Side-chain swaps in an antibody Fv against a Cohaesibacter Hpt domain-containing protein

The target was an Hpt domain-containing protein from Cohaesibacter: MAEADGDVIDLSHLDRQTMGDVSLQVEVLKLFAQQIQGKAEGLDAGRSDLRDFAHSIKGAARGIGALRVARAAEALEQCEGDAAALIEALKQEMRLAVVEVETILAARGAGV

The starting Fv, numbered sequentially along each chain (H: heavy, L: light, target residues unprefixed), was: VH: EVQLVESGGGLVKPGGSLKLSCAASGFTFSFFSMSWVRQTPEKRLEWVAMIMAPKDKGYYPDSVKGRFTISRDNAKNTLYLQMSSLRSEDTAMYYCARSDIEYYFDYWGQGTLVTVSS VL: DIQMTQSPASQSASLGESVTITCLASQTINIELAWYQQKPGKSPQLLIYAANDLADGVPSRFSGSGSGTKFSFKISSLQAEDFVSYYCQQYYDTPYTFGGGTKLEIK

In silico complex, binder last:
């Protein structure tokens, strides 16, 4: 259930991780969006550290409940061949996550 | 390297108080959540307190709530546990432990022993 | 509270064998389970997080699996240093709770 193809950001997960502290949720969402945008810019098939790079994206995503990003990053981390399609799938999920974070922040009056 | 060093343990009578300290080094202390985890003489592990970064609010299980207070001094890279109204079942090795937003503990100190005995 | 039932409490095995340790959660914890090793006289050390991710520097003979309520920890090709204690821990929700531990003894 919690690992299903579902919400871009799992808000119940985020709430548990932040102990229901709304101001902390806003802070971690802002940091995640900045981090993911920067990592998306550096994500390409030519990286010699692609596996480690995907691993770091997976960890950041799991921490805040971006489970779709985490699954796409895991698929890339485990890839043993041509990664091009998996890189594009991950970039798409990262973009959707940033948009969803911005939507959540705006709804809370904490826009970028 | 990440290091966590606990101190302040000792022998105390029931109803007494102790304050434990944990000196942190090798990482940016203020970015991490910190916990106290204890191990009883029967070797059971129990989480007893957590303080989140960047908030100073402590979280506790019912067994110690109201008796234990976790705090931190980010300028001194030090975590504290103020224990009061101590009971014999509080006898344990007390560990300082580090986490981020996911609350598994990636680094632990060596522990400091607290013995509550009449 | 989420109860973690770890089994067996103790296990004997020989060098080179494999062993499996189980933790059962009283409710779903998704994949938010960690495994720790504790050598006598030392603090616990993280081996596995997120049910199956090895912590840095952990040998590949250690592995984990499971999701939801049932989790397994396996050591393949037991080495002498592996005959120590192991604990699971859920970090899904407070209070964060540990299994009762498994002491692994050389036969």
């Amino acid at each position: 259930m919690a690992e299903a193809d579902g919400d871009v950001i799992d808000l119940s997960h985020l709430d548990r991780q932040t102990m229901g502290d709304v101001s902390l949720q806003v802070e971690v969402l802002k940091l995640f969006a900045q981090q993911i945008q920067g990592k998306a810019e550096g994500l390409d098939a030519g990286r010699s550290d692609l596996r480690d790079f995907a691993h770091s994206i997976k960890g950041a995503a799991r921490g805040i409940g971006a489970l779709r990003v985490a699954r796409a990053a895991e698929a890339l981390e485990q890839c043993e061949g041509d990664a091009a399609a998996l890189i594009e799938a991950l970039k798409q999920e990262m973009r959707l996550a940033v948009v969803e974070v911005e939507t959540i922040l705006a709804a809370r009056g904490a826009g970028v | 390297e990440v290091q966590l060093v606990e101190s302040g343990g000792g022998l105390v009578k029931p109803g007494g108080s102790l304050k434990l300290s944990c000196a942190a080094s090798g990482f940016t202390f203020s970015f991490f959540s910190m916990s106290w985890v204890r191990q009883t003489p029967e070797k059971r592990l129990e989480w007893v307190a957590m303080i989140m970064a960047p908030k100073d609010k402590g979280y506790y299980p019912d067994s110690v709530k109201g008796r234990f207070t976790i705090s931190r001094d980010n300028a001194k890279n030090t975590l504290y546990l103020q224990m009061s109204s101590l009971r014999s079942e509080d006898t344990a090795m007390y560990y300082c432990a580090r986490s981020d937003i996911e609350y598994y503990f990636d680094y632990w100190g060596q522990g400091t022993l607290v013995t509550v005995s009449s | 509270d989420i109860q973690m039932t770890q089994s067996p409490a103790s296990q004997s095995a020989s060098l080179g064998e494999s062993v499996t340790i189980t933790c059962l959660a009283s409710q779903t914890i998704n994949i938010e389970l960690a495994w720790y090793q504790q050598k006598p006289g030392k603090s616990p050390q993280l081996l596995i997080y997120a049910a199956n991710d090895l912590a840095d520097g952990v040998p590949s003979r250690f592995s984990g699996s499971g999701s939801g309520t049932k989790f397994s920890f396996k050591i393949s090709s037991l080495q002498a240093e592996d005959f120590v204690s192991y604990y699971c821990q859920q970090y899904y929700d407070t209070p964060y709770t540990f299994g009762g531990g498994t002491k692994l003894e050389i036969k």

All structures and effects on binding were computed predictions, and none was measured.

The first mutant combined L:N30->K, L:Y91->H and L:Y96->H. Originally, L:N30 grazed R16, L:Y91 grazed Q17 and L:Y96 packed against M19. The prediction read as a probable loss in affinity, so the starting design remained the parent. L:K30 formed a salt bridge with D10 but lay near the like-charged R16, which lost its bridge to L:E32, and L:H96 hardly reached M19. Repulsion or poorer packing may have been responsible.

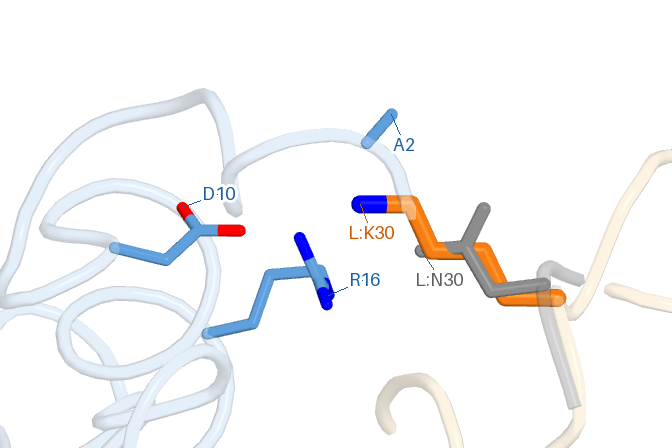
L:N30->K beside A2, D10 and R16, with the old side chain gray, the new one orange and target residues blue. Here and below, any dashes link polar atoms that lie close in one sampled model; a bond that most other predictions lack is treated as absent in the text.

L:D53->R and L:D93->S removed an aspartate that bridged K58 and R62, close to E74, and another that rested on R16. The computed verdict was much worse binding. The mutant could not be placed reliably on the target, but a positive charge facing K58 and R62 was a plausible cause.

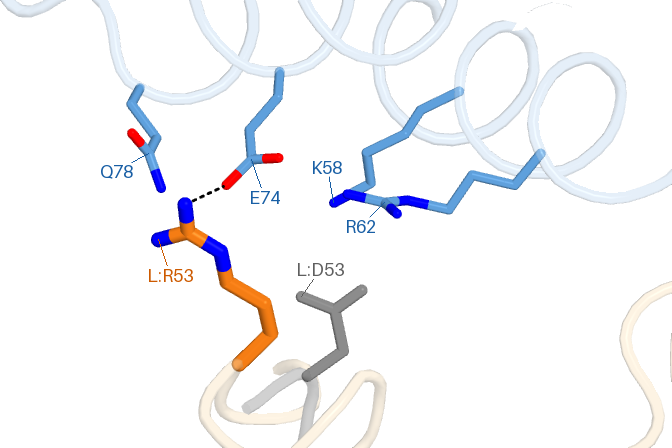
L:D53->R with K58, R62, E74 and Q78.

H:A53->V, H:P54->T and L:Y49->I were made together. H:A53 had brushed L24, H:P54 had packed against it, and L:Y49 had hydrogen-bonded to H55. The swaps seemed not to matter for predicted binding, and the parent was kept. H:V53 and L:I49 made no lasting contact, and H:T54 only skimmed L24 and E27, suggesting that the original contacts contributed little.

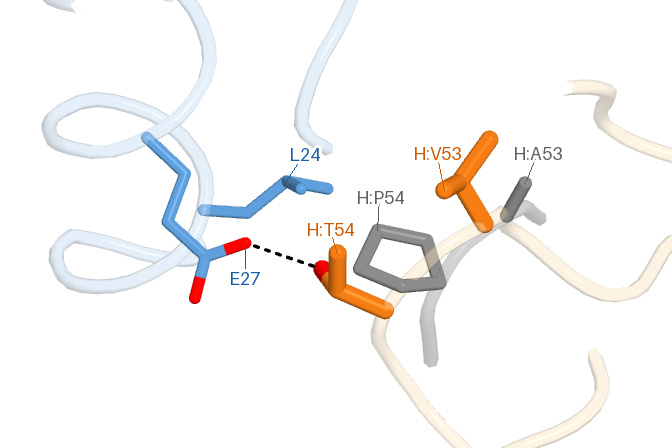
H:P54->T and H:A53->V with L24 and E27.

L:I31->N changed a CDR-L1 residue that lightly touched R62. This mutant's modelled engagement with the target likely faded. The asparagine touched R62 just as lightly, and the heavy chain even gained contacts with D21 and E27, so the contacts did not explain the loss.

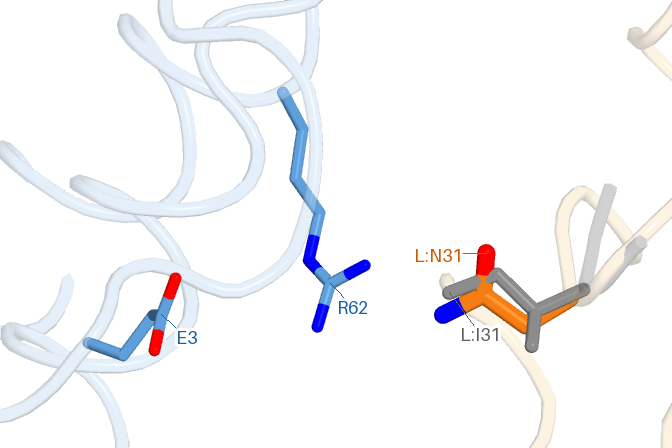
L:I31->N with E3 and R62.

The next mutant carried H:F31->S, H:M52->F and H:P54->L. H:F31 had no stable contact, while in CDR-H2, H:M52 lay against T18, M19 and L24, and H:P54 against L24. With these swaps, binding was predicted to improve, and the mutant became the parent. H:F52 kept the methionine's partners, H:L54 reached V28 and L31, and H:Y59 gained a hydrogen bond to D21. Wider coverage of this hydrophobic surface may have helped, although no swap was isolated.

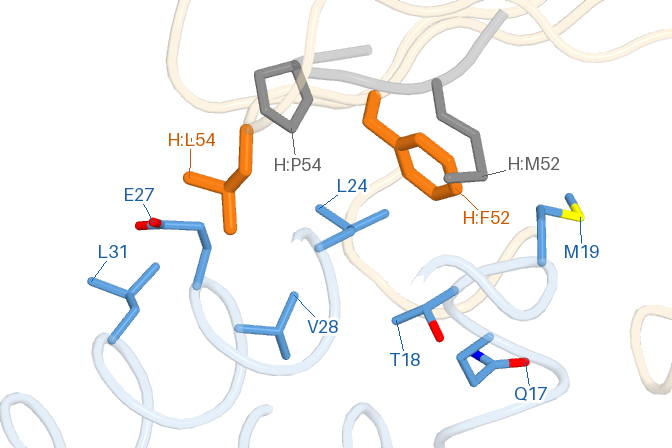
H:M52->F and H:P54->L with T18, M19, L24, V28 and L31.

H:Y59->F removed the hydroxyl from a residue that bonded to D21 and packed against M19. The model left the interface about as strong as before, and the parent stayed. The ring still met M19, while the D21 bond and the L:E32 bridge to R16 disappeared, so both appeared dispensable.

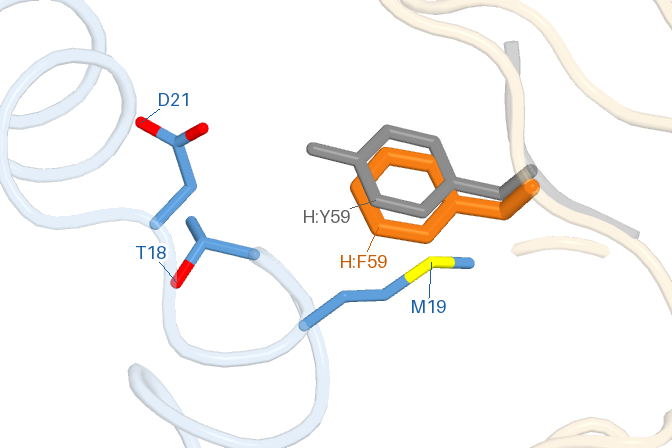
H:Y59->F with T18, M19 and D21.

H:F32->Y, H:I101->V and H:Y103->G followed. H:F32 had no regular partner. In CDR-H3, H:I101 touched V28 and G63 and bonded to Q17 through its backbone, while H:Y103 packed against Q17 and bonded to that residue's backbone. The prediction pointed to a probable drop in affinity. H:V101 kept only V28, and although H:G103, L:Y91 and L:Y92 made backbone bonds to Q17, contacts with R16, M19 and R62 were lost elsewhere. Trading a ring for flexible glycine may have loosened the loop.

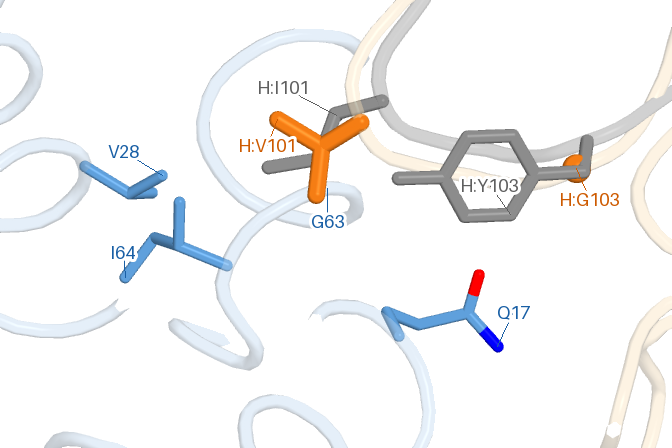
H:I101->V and H:Y103->G with Q17, V28, G63 and I64.

L:Y92->D replaced a CDR-L3 tyrosine that held R16 through packing and through backbone and side-chain hydrogen bonds. The verdict on predicted binding was that it worsened. The aspartate kept the packing and backbone bond and formed a salt bridge with R16, but L:E32 lost its own bridge and bonded to H13. The new charge pair apparently could not replace the tyrosine's broad ring.

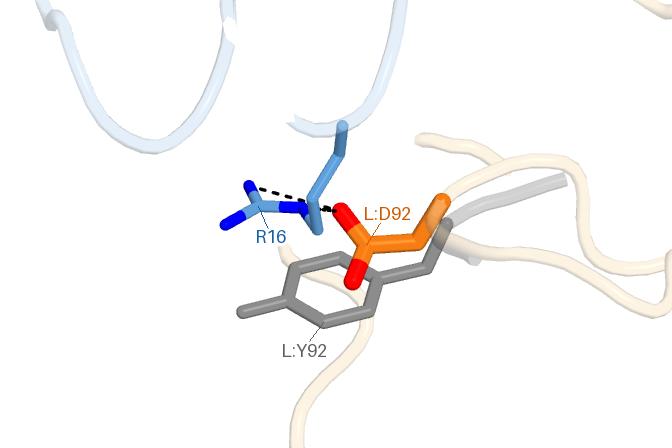
L:Y92->D with R16.

H:F52->I altered the residue covering T18, M19 and L24. It seemed to make little difference to computed binding and was not adopted. Isoleucine gave up T18 but retained M19 and L24, suggesting that hydrophobic contact sufficed here without an aromatic ring.

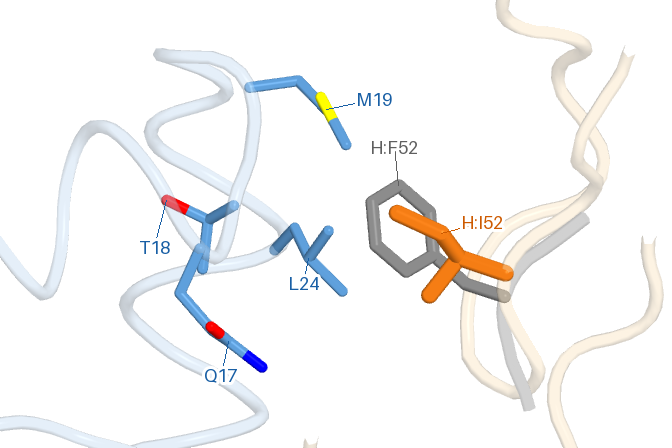
H:F52->I with Q17, T18, M19 and L24.

H:S33->N was paired with H:I101->V. The serine had no persistent contact, and the isoleucine met Q17, V28 and G63. Modelled engagement with the target likely intensified, and this mutant became the parent. H:N33 made no persistent contact either, and H:V101 packed only against G63, leaving the gain unexplained. Valine was evidently acceptable here, so its companion swaps may have caused the earlier loss.

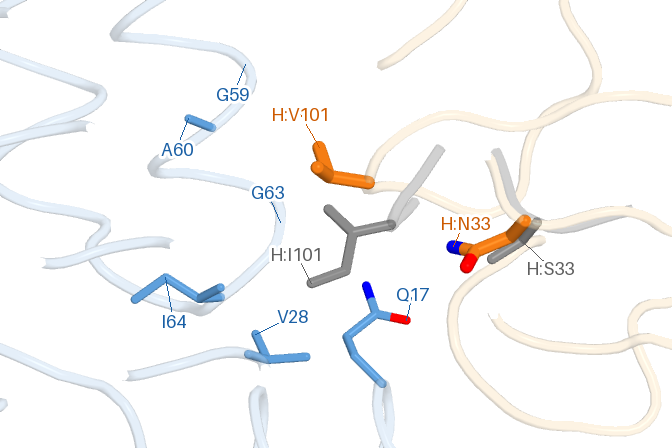
H:I101->V and H:S33->N with Q17, V28, G59, A60 and G63.

H:S99->V changed a CDR-H3 residue with no stable target contact. With this swap, binding was expected to improve, and it was carried forward. The valine also stayed off the target, but H:V101 and H:E102 now packed against G59 and H:F52 regained T18, while H:Y103 lost its Q17 bond and L:Y96 left M19. The branched side chain may have acted indirectly by reshaping the loop.

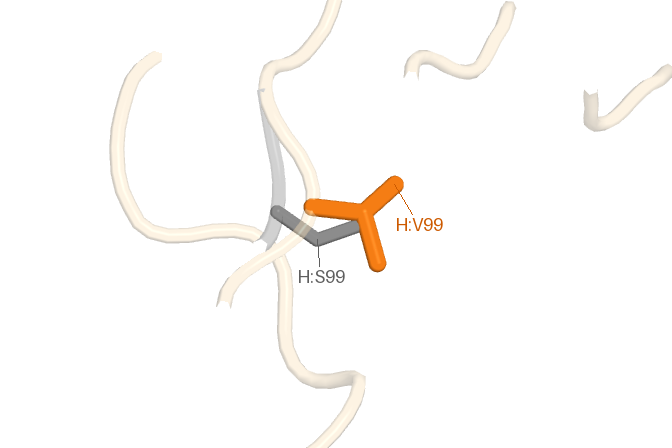
H:S99->V, with no target residue near enough to draw.

L:Y92->P removed the tyrosine that held R16 and by now also bonded to Q17 through its backbone. The model indicated a weaker interface. Proline only grazed R16 and Q17, probably because it lacked the tyrosine's reach and constrained the backbone that had made those bonds.

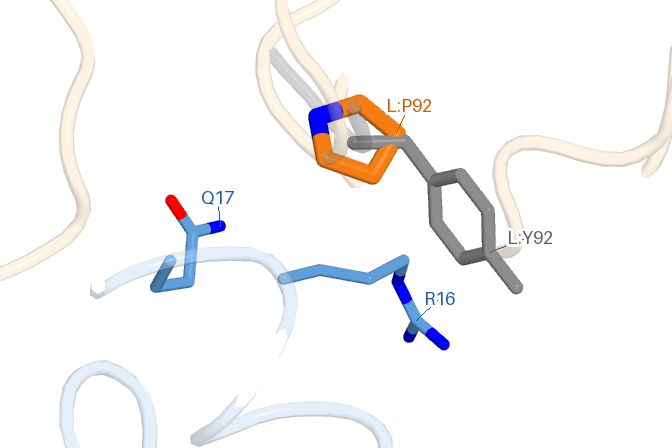
L:Y92->P with R16 and Q17.

H:Y59->R and H:Y103->R replaced one tyrosine touching M19 and D21 and another touching Q17 and G63. The prediction read as a probable large loss in affinity. H:R59 packed against M19 and bonded to its backbone, as H:R103 did with Q17, but L:Y91 and L:Y92 lost their backbone bonds to Q17. Added positive charge may also have suited poorly a site bearing R16, K58 and R62.

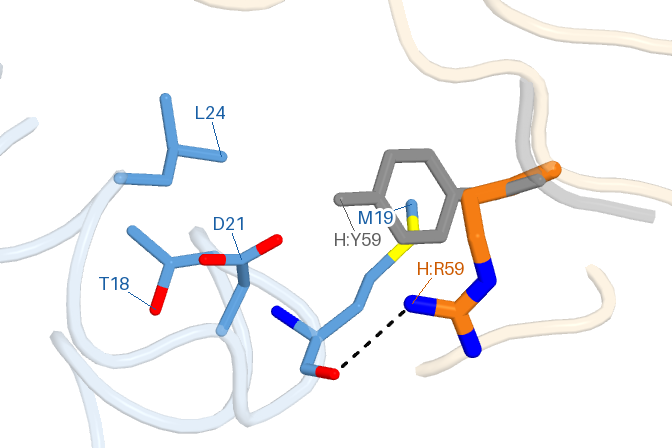
H:Y59->R with T18, M19, D21 and L24.

H:Y59->P, L:D53->T and L:D93->Y were then combined. H:Y59 had contacted M19 and D21, L:D53 had bridged K58 and R62, and L:D93 had leaned on R16. The computed verdict was sharply worse binding. H:P59 and L:Y93 still met M19 and R16, respectively, but L:T53 made no lasting contact. The missing salt bridges were a likely contributor, given the earlier large loss involving L:D53, though neither mutant isolated that position.

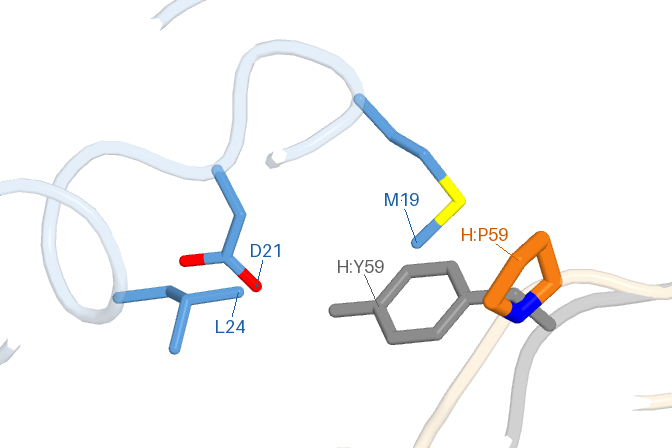
H:Y59->P with M19, D21 and L24.

H:Y59->I and L:Y92->M exchanged the tyrosine at M19 and D21 and the one at R16 and Q17. The pair seemed to hurt predicted binding. Their packing and backbone bonds survived, but the side-chain hydrogen bonds to D21 and R16 did not, and H:F52 left M19. Since H:Y59->F had shed the D21 bond harmlessly, losing the rings or the R16 bond was the likelier cause.

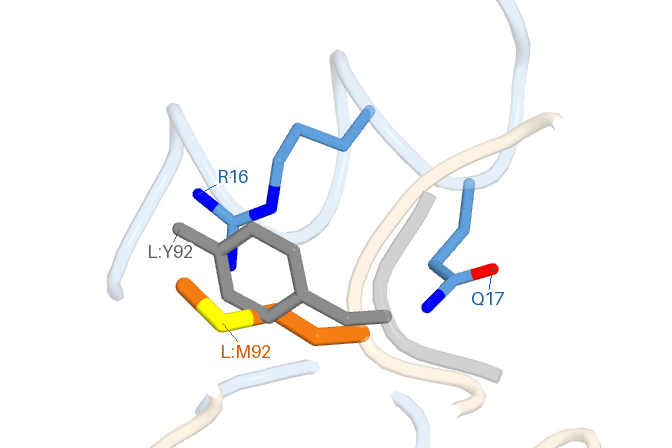
L:Y92->M with R16 and Q17.

H:F52->W enlarged the ring lying on T18, M19 and L24. Modelled engagement likely remained steady, and the parent was retained. Tryptophan exchanged M19 for Q17 and V28, consistent with a patch that accepted hydrophobic side chains of several sizes.

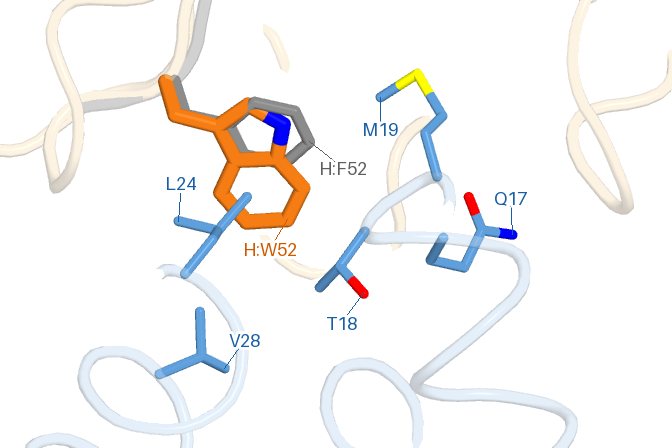
H:F52->W with Q17, T18, M19, L24 and V28.

The best design carried H:F31->S, H:S33->N, H:M52->F, H:P54->L, H:S99->V and H:I101->V. Its interface was modelled with confidence, and it was predicted to bind far better than the starting design. Its sequence was: VH: EVQLVESGGGLVKPGGSLKLSCAASGFTFSSFNMSWVRQTPEKRLEWVAMIFALKDKGYYPDSVKGRFTISRDNAKNTLYLQMSSLRSEDTAMYYCARVDVEYYFDYWGQGTLVTVSS VL: DIQMTQSPASQSASLGESVTITCLASQTINIELAWYQQKPGKSPQLLIYAANDLADGVPSRFSGSGSGTKFSFKISSLQAEDFVSYYCQQYYDTPYTFGGGTKLEIK

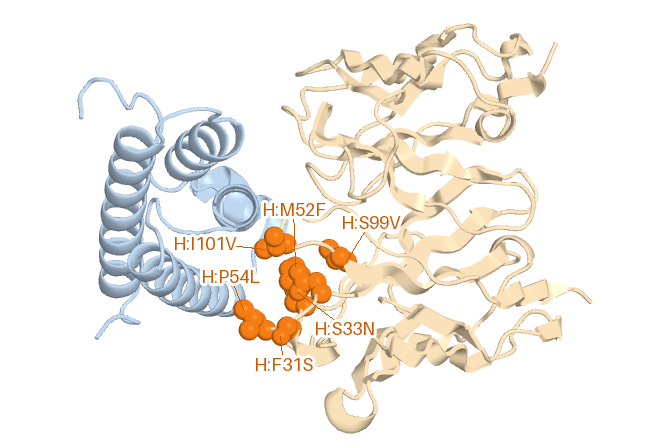
The final complex, with the target pale blue, the binder pale orange and side chains that differ from the start as orange spheres.

Overall, the predictions favored hydrophobic side chains at H:52 and H:54 over the surface formed by M19, L24, V28 and L31, with latitude in size at H:52. They also favored an aromatic ring at H:59 against M19, tyrosine at L:92 against R16, and aspartate at L:53 facing K58 and R62. In CDR-H3, the preferred arrangement had valine at H:99 without a direct contact, H:V101 and H:E102 against the helix around G59 and R62, and H:Y103 on Q17. The predictions argued against replacing L:Y92, removing the charge at L:53, stripping the rings from H:59 or H:103, and adding positive residues, although all but the first of these rested on combined swaps. They also disfavored asparagine in place of L:I31, which, like H:99, mattered more than its direct contacts suggested.